# Changing a minibinder against a Micromonospora zamorensis SMI1/KNR4 family protein

Target, an SMI1/KNR4 family protein: MPNDSVARLIELVPPPGGTRPALDWESVEAQLDRTLPDDYKELADVYGAGQFDRYVLVHIPDGSRDYVDLSNAIQQGRERLDYFAARGETLPYRPDELLQVATTDNGDSIYWAAPTGKEPNDWTIVVAGPRDFDEFPEYELGLADFLVEVLSGRLKVEAFPPIFRMNHLDQLCRRVSG

Starting binder: MNKEELLKRLSLDFENFKEAMEFIEKHEDLIKKYAPYVIIKPAPGGKVYLKNYTRKEYKKRKR

All structures and binding effects described here are computed predictions, not measurements.

## Ser11Trp, Lys18Val, Glu25Asp and Lys51Gln

Q: How does the starting binder, our baseline, respond to these four changes?

A: The variant is predicted to bind worse and cannot be placed reliably. In the baseline's second helix, Lys18 rests against target Tyr83, while Glu25 hydrogen-bonds to that tyrosine and forms a salt bridge with target Arg87. Shorter side chains may not reach, though no single change can be blamed.

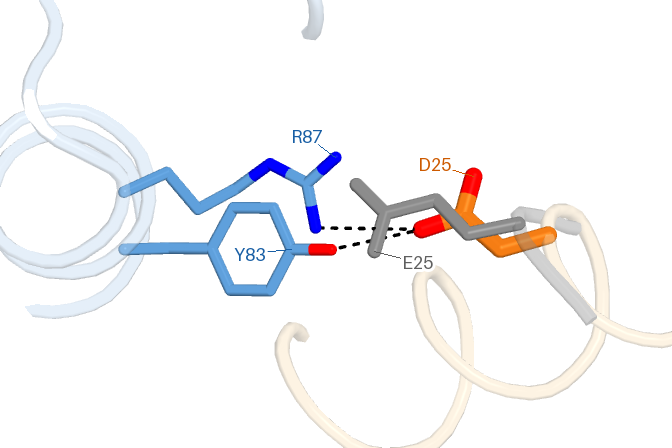
Glu25Asp near target Tyr83 and Arg87, with the old side chain gray, the new one orange and target residues blue. Only one of the repeated predictions is pictured each time, with dashes for its possible hydrogen bonds; the description keeps to bonds found in a majority of the models.

## Asp13Leu, Phe17Tyr, Glu25Thr and Lys51Gly

Q: What happens with this combination?

A: Predicted binding is worse, with an uncertain placement. The changes remove the charges that pair binder Asp13 with target Arg175 and binder Glu25 with target Arg87. They also add a hydroxyl to Phe17, which lies against target Arg80, Tyr83 and Phe84. Any of these could contribute.

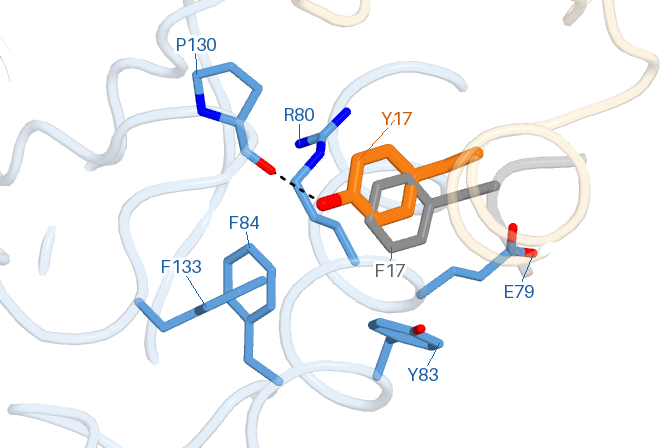
Phe17Tyr beside target Arg80, Tyr83 and Phe84.

## Lys62Arg

Q: What does arginine do in the binder's tail?

A: It is predicted to bind better and joins the baseline. Lys62 only grazes the target, whereas Arg62 settles against target Glu158 and Ala159. Its broad, flat tip probably offers more surface for contact.

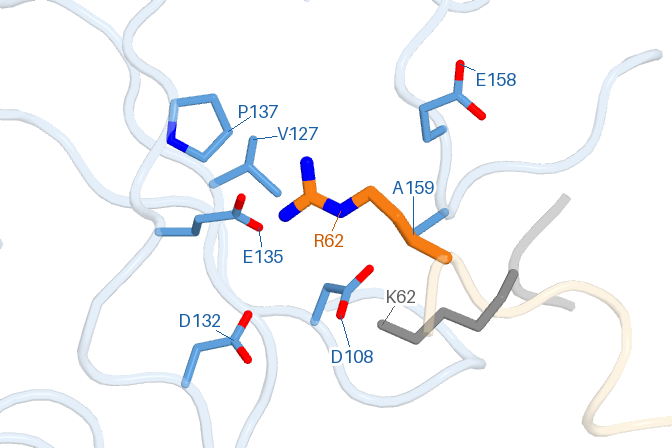
Lys62Arg near target Glu158 and Ala159.

## Arg61Ser

Q: How does serine fare one position earlier?

A: This variant is predicted to bind worse. Binder Arg61 lies against target Asn106 and hydrogen-bonds to its backbone. Serine merely brushes target Tyr55, Asn106 and Pro161, suggesting that reach matters here.

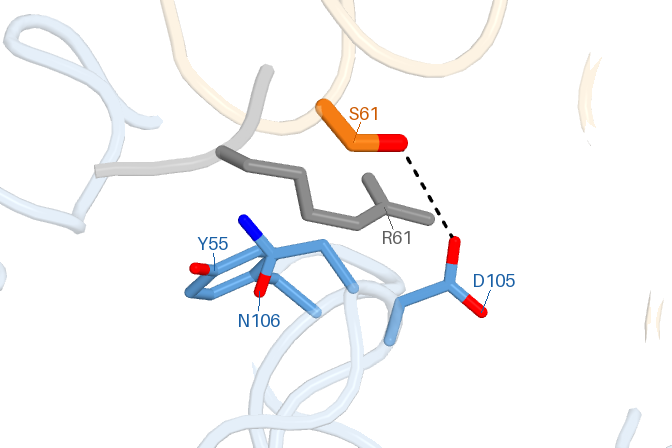
Arg61Ser near target Tyr55, Asp105 and Asn106, with the old binder overlaid on the new pose.

## Phe17Leu

Q: What follows when leucine replaces this ring in the second helix?

A: Binding is predicted to be worse, and no dependable pose emerges. Leucine stays hydrophobic but may fit target Arg80, Tyr83 and Phe84 less well than the flat ring does.

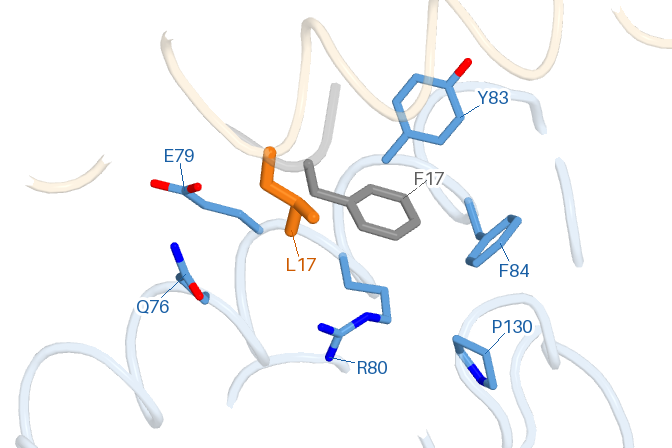
Phe17Leu beside target Arg80, Tyr83 and Phe84.

## Ala43Pro

Q: What is the effect of proline in the binder's first strand?

A: The variant is predicted to bind worse, with its position unresolved. Ala43 only skims target Val68, so lost contact explains little. Proline lacks a backbone NH and may distort the strand.

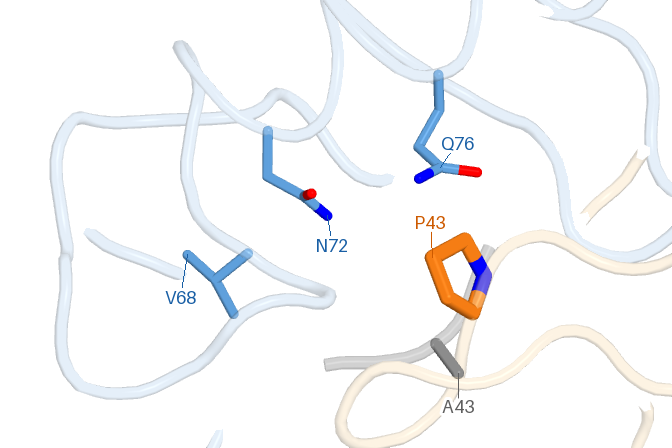
Ala43Pro near target Val68, Asn72 and Gln76.

## Phe17Ile and Arg62Gln

Q: How do these two changes work together?

A: Predicted binding is about the same, so the baseline stays. The binder shifts: Ile17 meets target Gln76, Glu79 and Arg80, while Gln62 lies against target Pro161 instead of Glu158 and Ala159. Binder Met21 gains contact with target Arg80 and Phe84, and binder Val38 gains a backbone hydrogen bond to target Arg131. These may offset the losses.

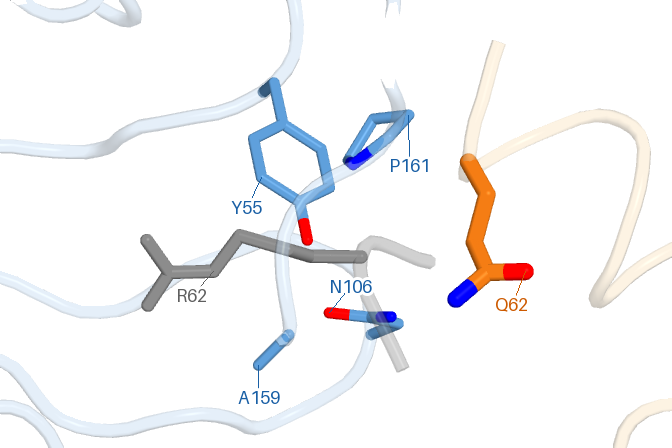
Arg62Gln near target Ala159 and Pro161, with the old binder overlaid on the new pose.

## Phe17Arg

Q: What does a positive charge do at binder position 17?

A: Worse binding is predicted, without a reliable pose. Arginine gives up the ring's fit against target Tyr83 and Phe84 and may be repelled by target Arg80.

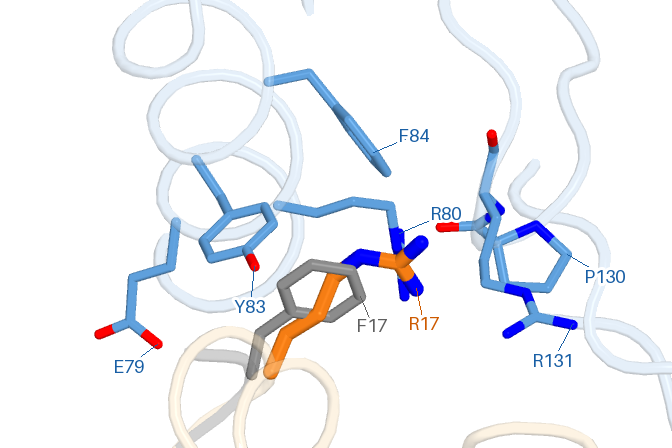
Phe17Arg near target Arg80, Tyr83 and Phe84, with the variant overlaid on the earlier pose.

## Arg62Asn

Q: How does asparagine compare in the tail?

A: It is predicted to bind worse, and its placement is doubtful. Asparagine may be too short either to reach target Glu158 and Ala159, as arginine does, or to find another partner, as glutamine does in the shifted variant.

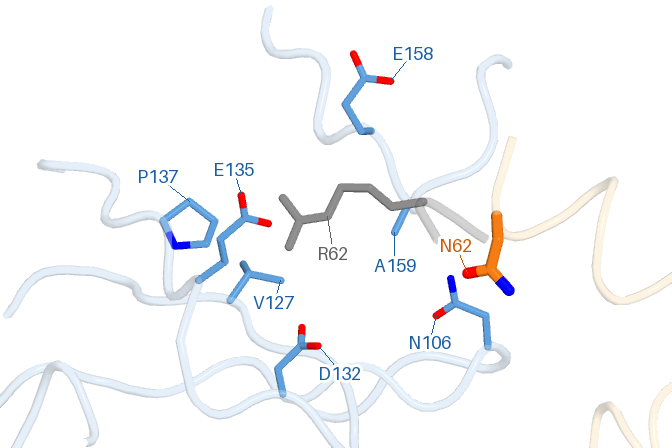
Arg62Asn near target Glu158 and Ala159, with the variant overlaid on the earlier pose.

## Ile39Tyr and Lys51Arg

Q: What comes of enlarging these two strand residues?

A: The pair is predicted to bind worse and yields no trustworthy pose. Binder Ile39 sits against target Asn106, where tyrosine may fit poorly, while Lys51 hardly reaches target Ser177. The two effects cannot be separated.

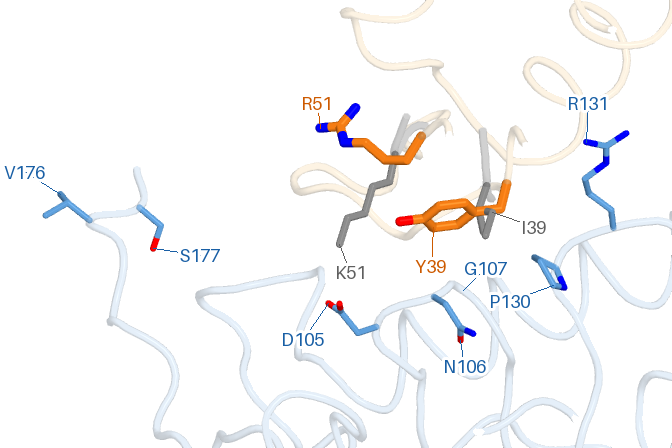
Ile39Tyr and Lys51Arg near target Asn106 and Ser177.

## Ile39Leu

Q: What about isoleucine's isomer at the same position?

A: Predicted binding is worse, and the pose is again uncertain. With size unchanged, shape is the likely issue. Isoleucine branches close to the backbone, which suits strands and may position it against target Asn106.

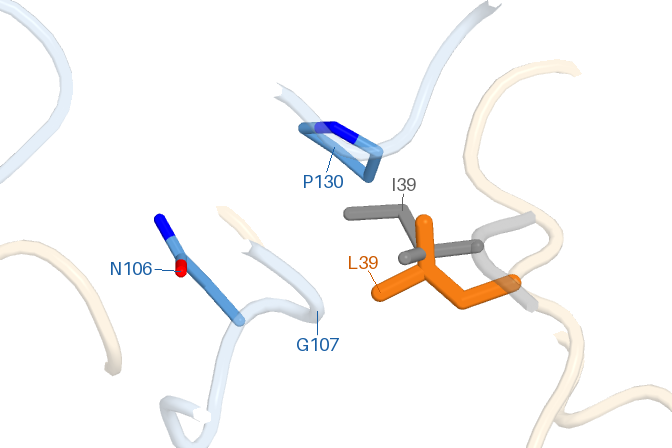
Ile39Leu beside target Asn106, Gly107 and Pro130.

## Phe17Tyr, Glu25Arg, Gly45Met and Tyr53Phe

Q: How does this set compare with the baseline?

A: It is predicted to bind far worse and cannot be positioned with any certainty. Glu25Arg puts a like charge where the binder pairs with target Arg87, and Tyr53Phe removes the hydroxyl that probably bonds to target Asp105's backbone. The other changes alter the Phe17 contact and stiffen a binder loop near target Asn72. Their individual shares are unknown.

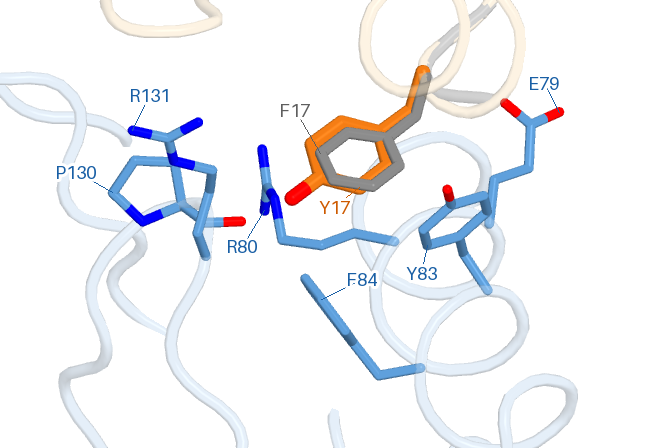
Phe17Tyr near target Arg80, Tyr83 and Phe84, with the variant overlaid on the earlier pose.

## Lys41Leu

Q: What happens when this strand lysine becomes hydrophobic?

A: The variant is predicted to bind better and becomes the baseline. Lys41 has a salt bridge to target Asp105 and a hydrogen bond to its backbone; leucine trades both for contact with target Gly107. The binder shifts, bringing its Met21 against target Phe84 and its Ile39 against target Pro130. The new packing apparently outweighs the lost bonds.

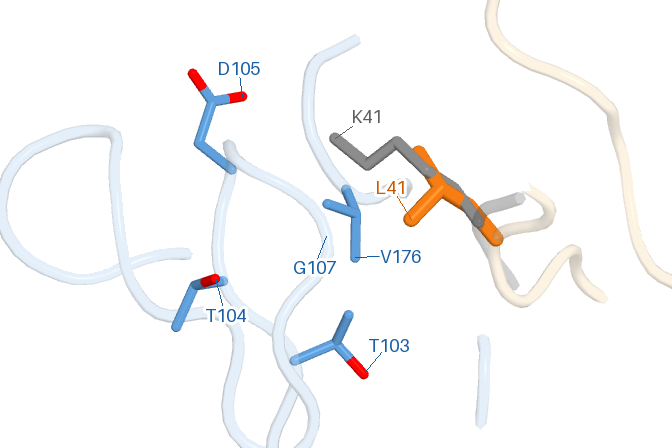
Lys41Leu near target Asp105 and Gly107.

## Tyr53Trp

Q: What does a larger ring do in this binder loop?

A: Predicted binding is essentially unchanged, and tyrosine stays. Tryptophan exchanges the hydrogen bond to target Asp105's backbone for packing against target Asn106. Binder Ile39 also gains contact with that asparagine, while binder Met21 leaves target Phe84, so the trades seem to cancel.

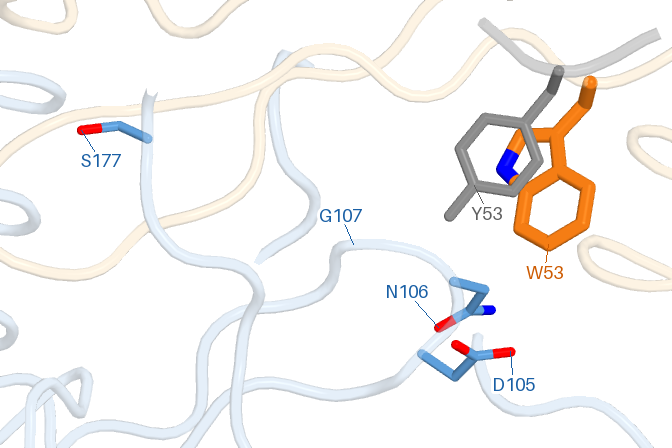
Tyr53Trp beside target Asp105 and Asn106.

## Tyr53Arg and Lys60Glu

Q: What results from these two changes in charge?

A: Together they are predicted to bind better, and both enter the baseline. Arg53 keeps the hydrogen bond to target Asp105's backbone and adds a salt bridge to its side chain. Glu60, like the lysine before it, only grazes target Pro161. Packing also rearranges, with binder Ile40 replacing Ile39 against target Pro130. The salt bridge is a plausible cause, but neither change is tested alone.

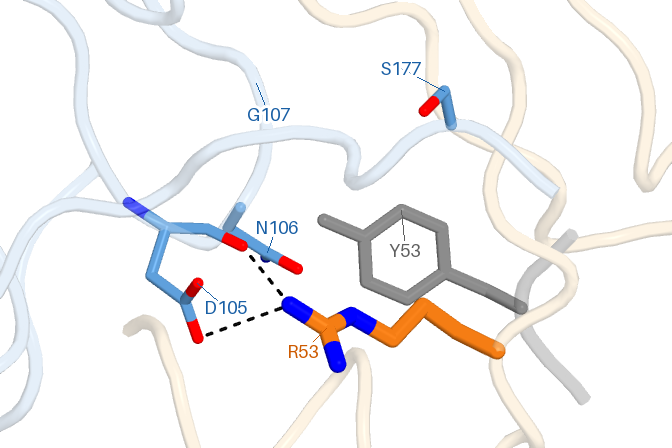
Tyr53Arg beside target Asp105 and Asn106.

## Ser11Tyr, Ile40Met, Tyr49Phe and Arg63Tyr

Q: How does the binder fare with these four changes?

A: Better binding is predicted, and all four are kept. In the first helix, Tyr11 covers target Val176, Ser177 and Gly178, where serine makes no lasting contact. Met40 preserves packing against target Pro130 and Arg131, as Phe49 does against target Arg175.

Tyr63 gives up arginine's packing and backbone bonds around target Glu158, but also ends a like-charge encounter with target Lys156. Binder Arg61 switches its salt bridge from target Asp105 to Asp53, and binder Arg53 gains a hydrogen bond to target Asn106. The credit belongs to the set as a whole.

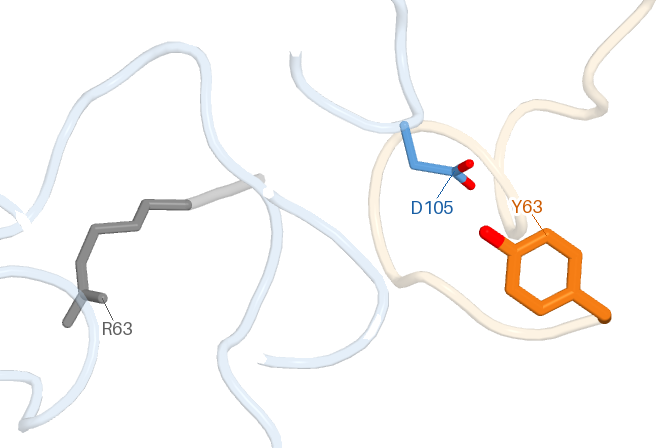
Arg63Tyr near target Asp105, with the old binder overlaid on the new pose.

## The resulting design

This variant is the best overall, with a confidently modelled interface, and is predicted to bind far better than the start. It carries Ser11Tyr, Ile40Met, Lys41Leu, Tyr49Phe, Tyr53Arg, Lys60Glu, Lys62Arg and Arg63Tyr.

Final binder: MNKEELLKRLYLDFENFKEAMEFIEKHEDLIKKYAPYVIMLPAPGGKVFLKNRTRKEYKERRY

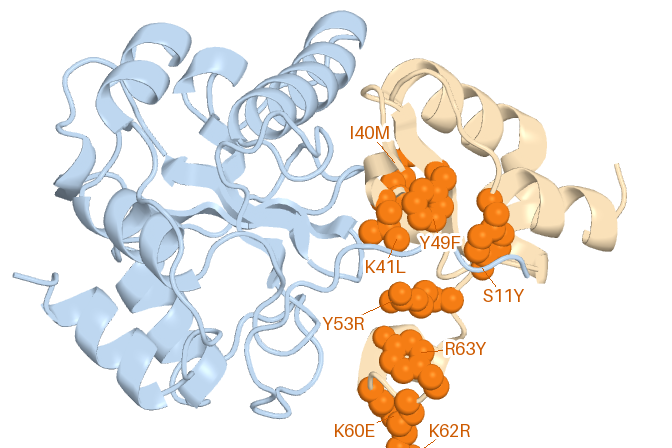
The final complex, with the target pale blue, the binder pale orange and changed side chains as orange spheres.

## What this target wants

The predictions favor hydrophobic side chains at binder positions 17 and 21, against target Tyr83 and Phe84. Phenylalanine suits position 17, with isoleucine tolerated in a shifted pose alongside Gln62. They also favor isoleucine at 39 against target Asn106, a nonpolar residue at 40 against target Pro130, and leucine over lysine at 41. In the best design, aromatic residues at 11 and 49 cover the target's C-terminal stretch.

Around this packing, the modelled interface pairs opposite charges: binder Asp13 and Glu25 with target Arg175 and Arg87, and binder Arg53 and Arg61 with target Asp105 and Asp53. Arginine is also preferred at binder position 62, although it is not among the final pose's main contacts.

The predictions disfavor leucine or arginine at binder position 17, leucine at 39, proline at 43, serine at 61 and asparagine at 62. Replacing Asp13 or Glu25 also looks risky, though those changes are only tested in combinations.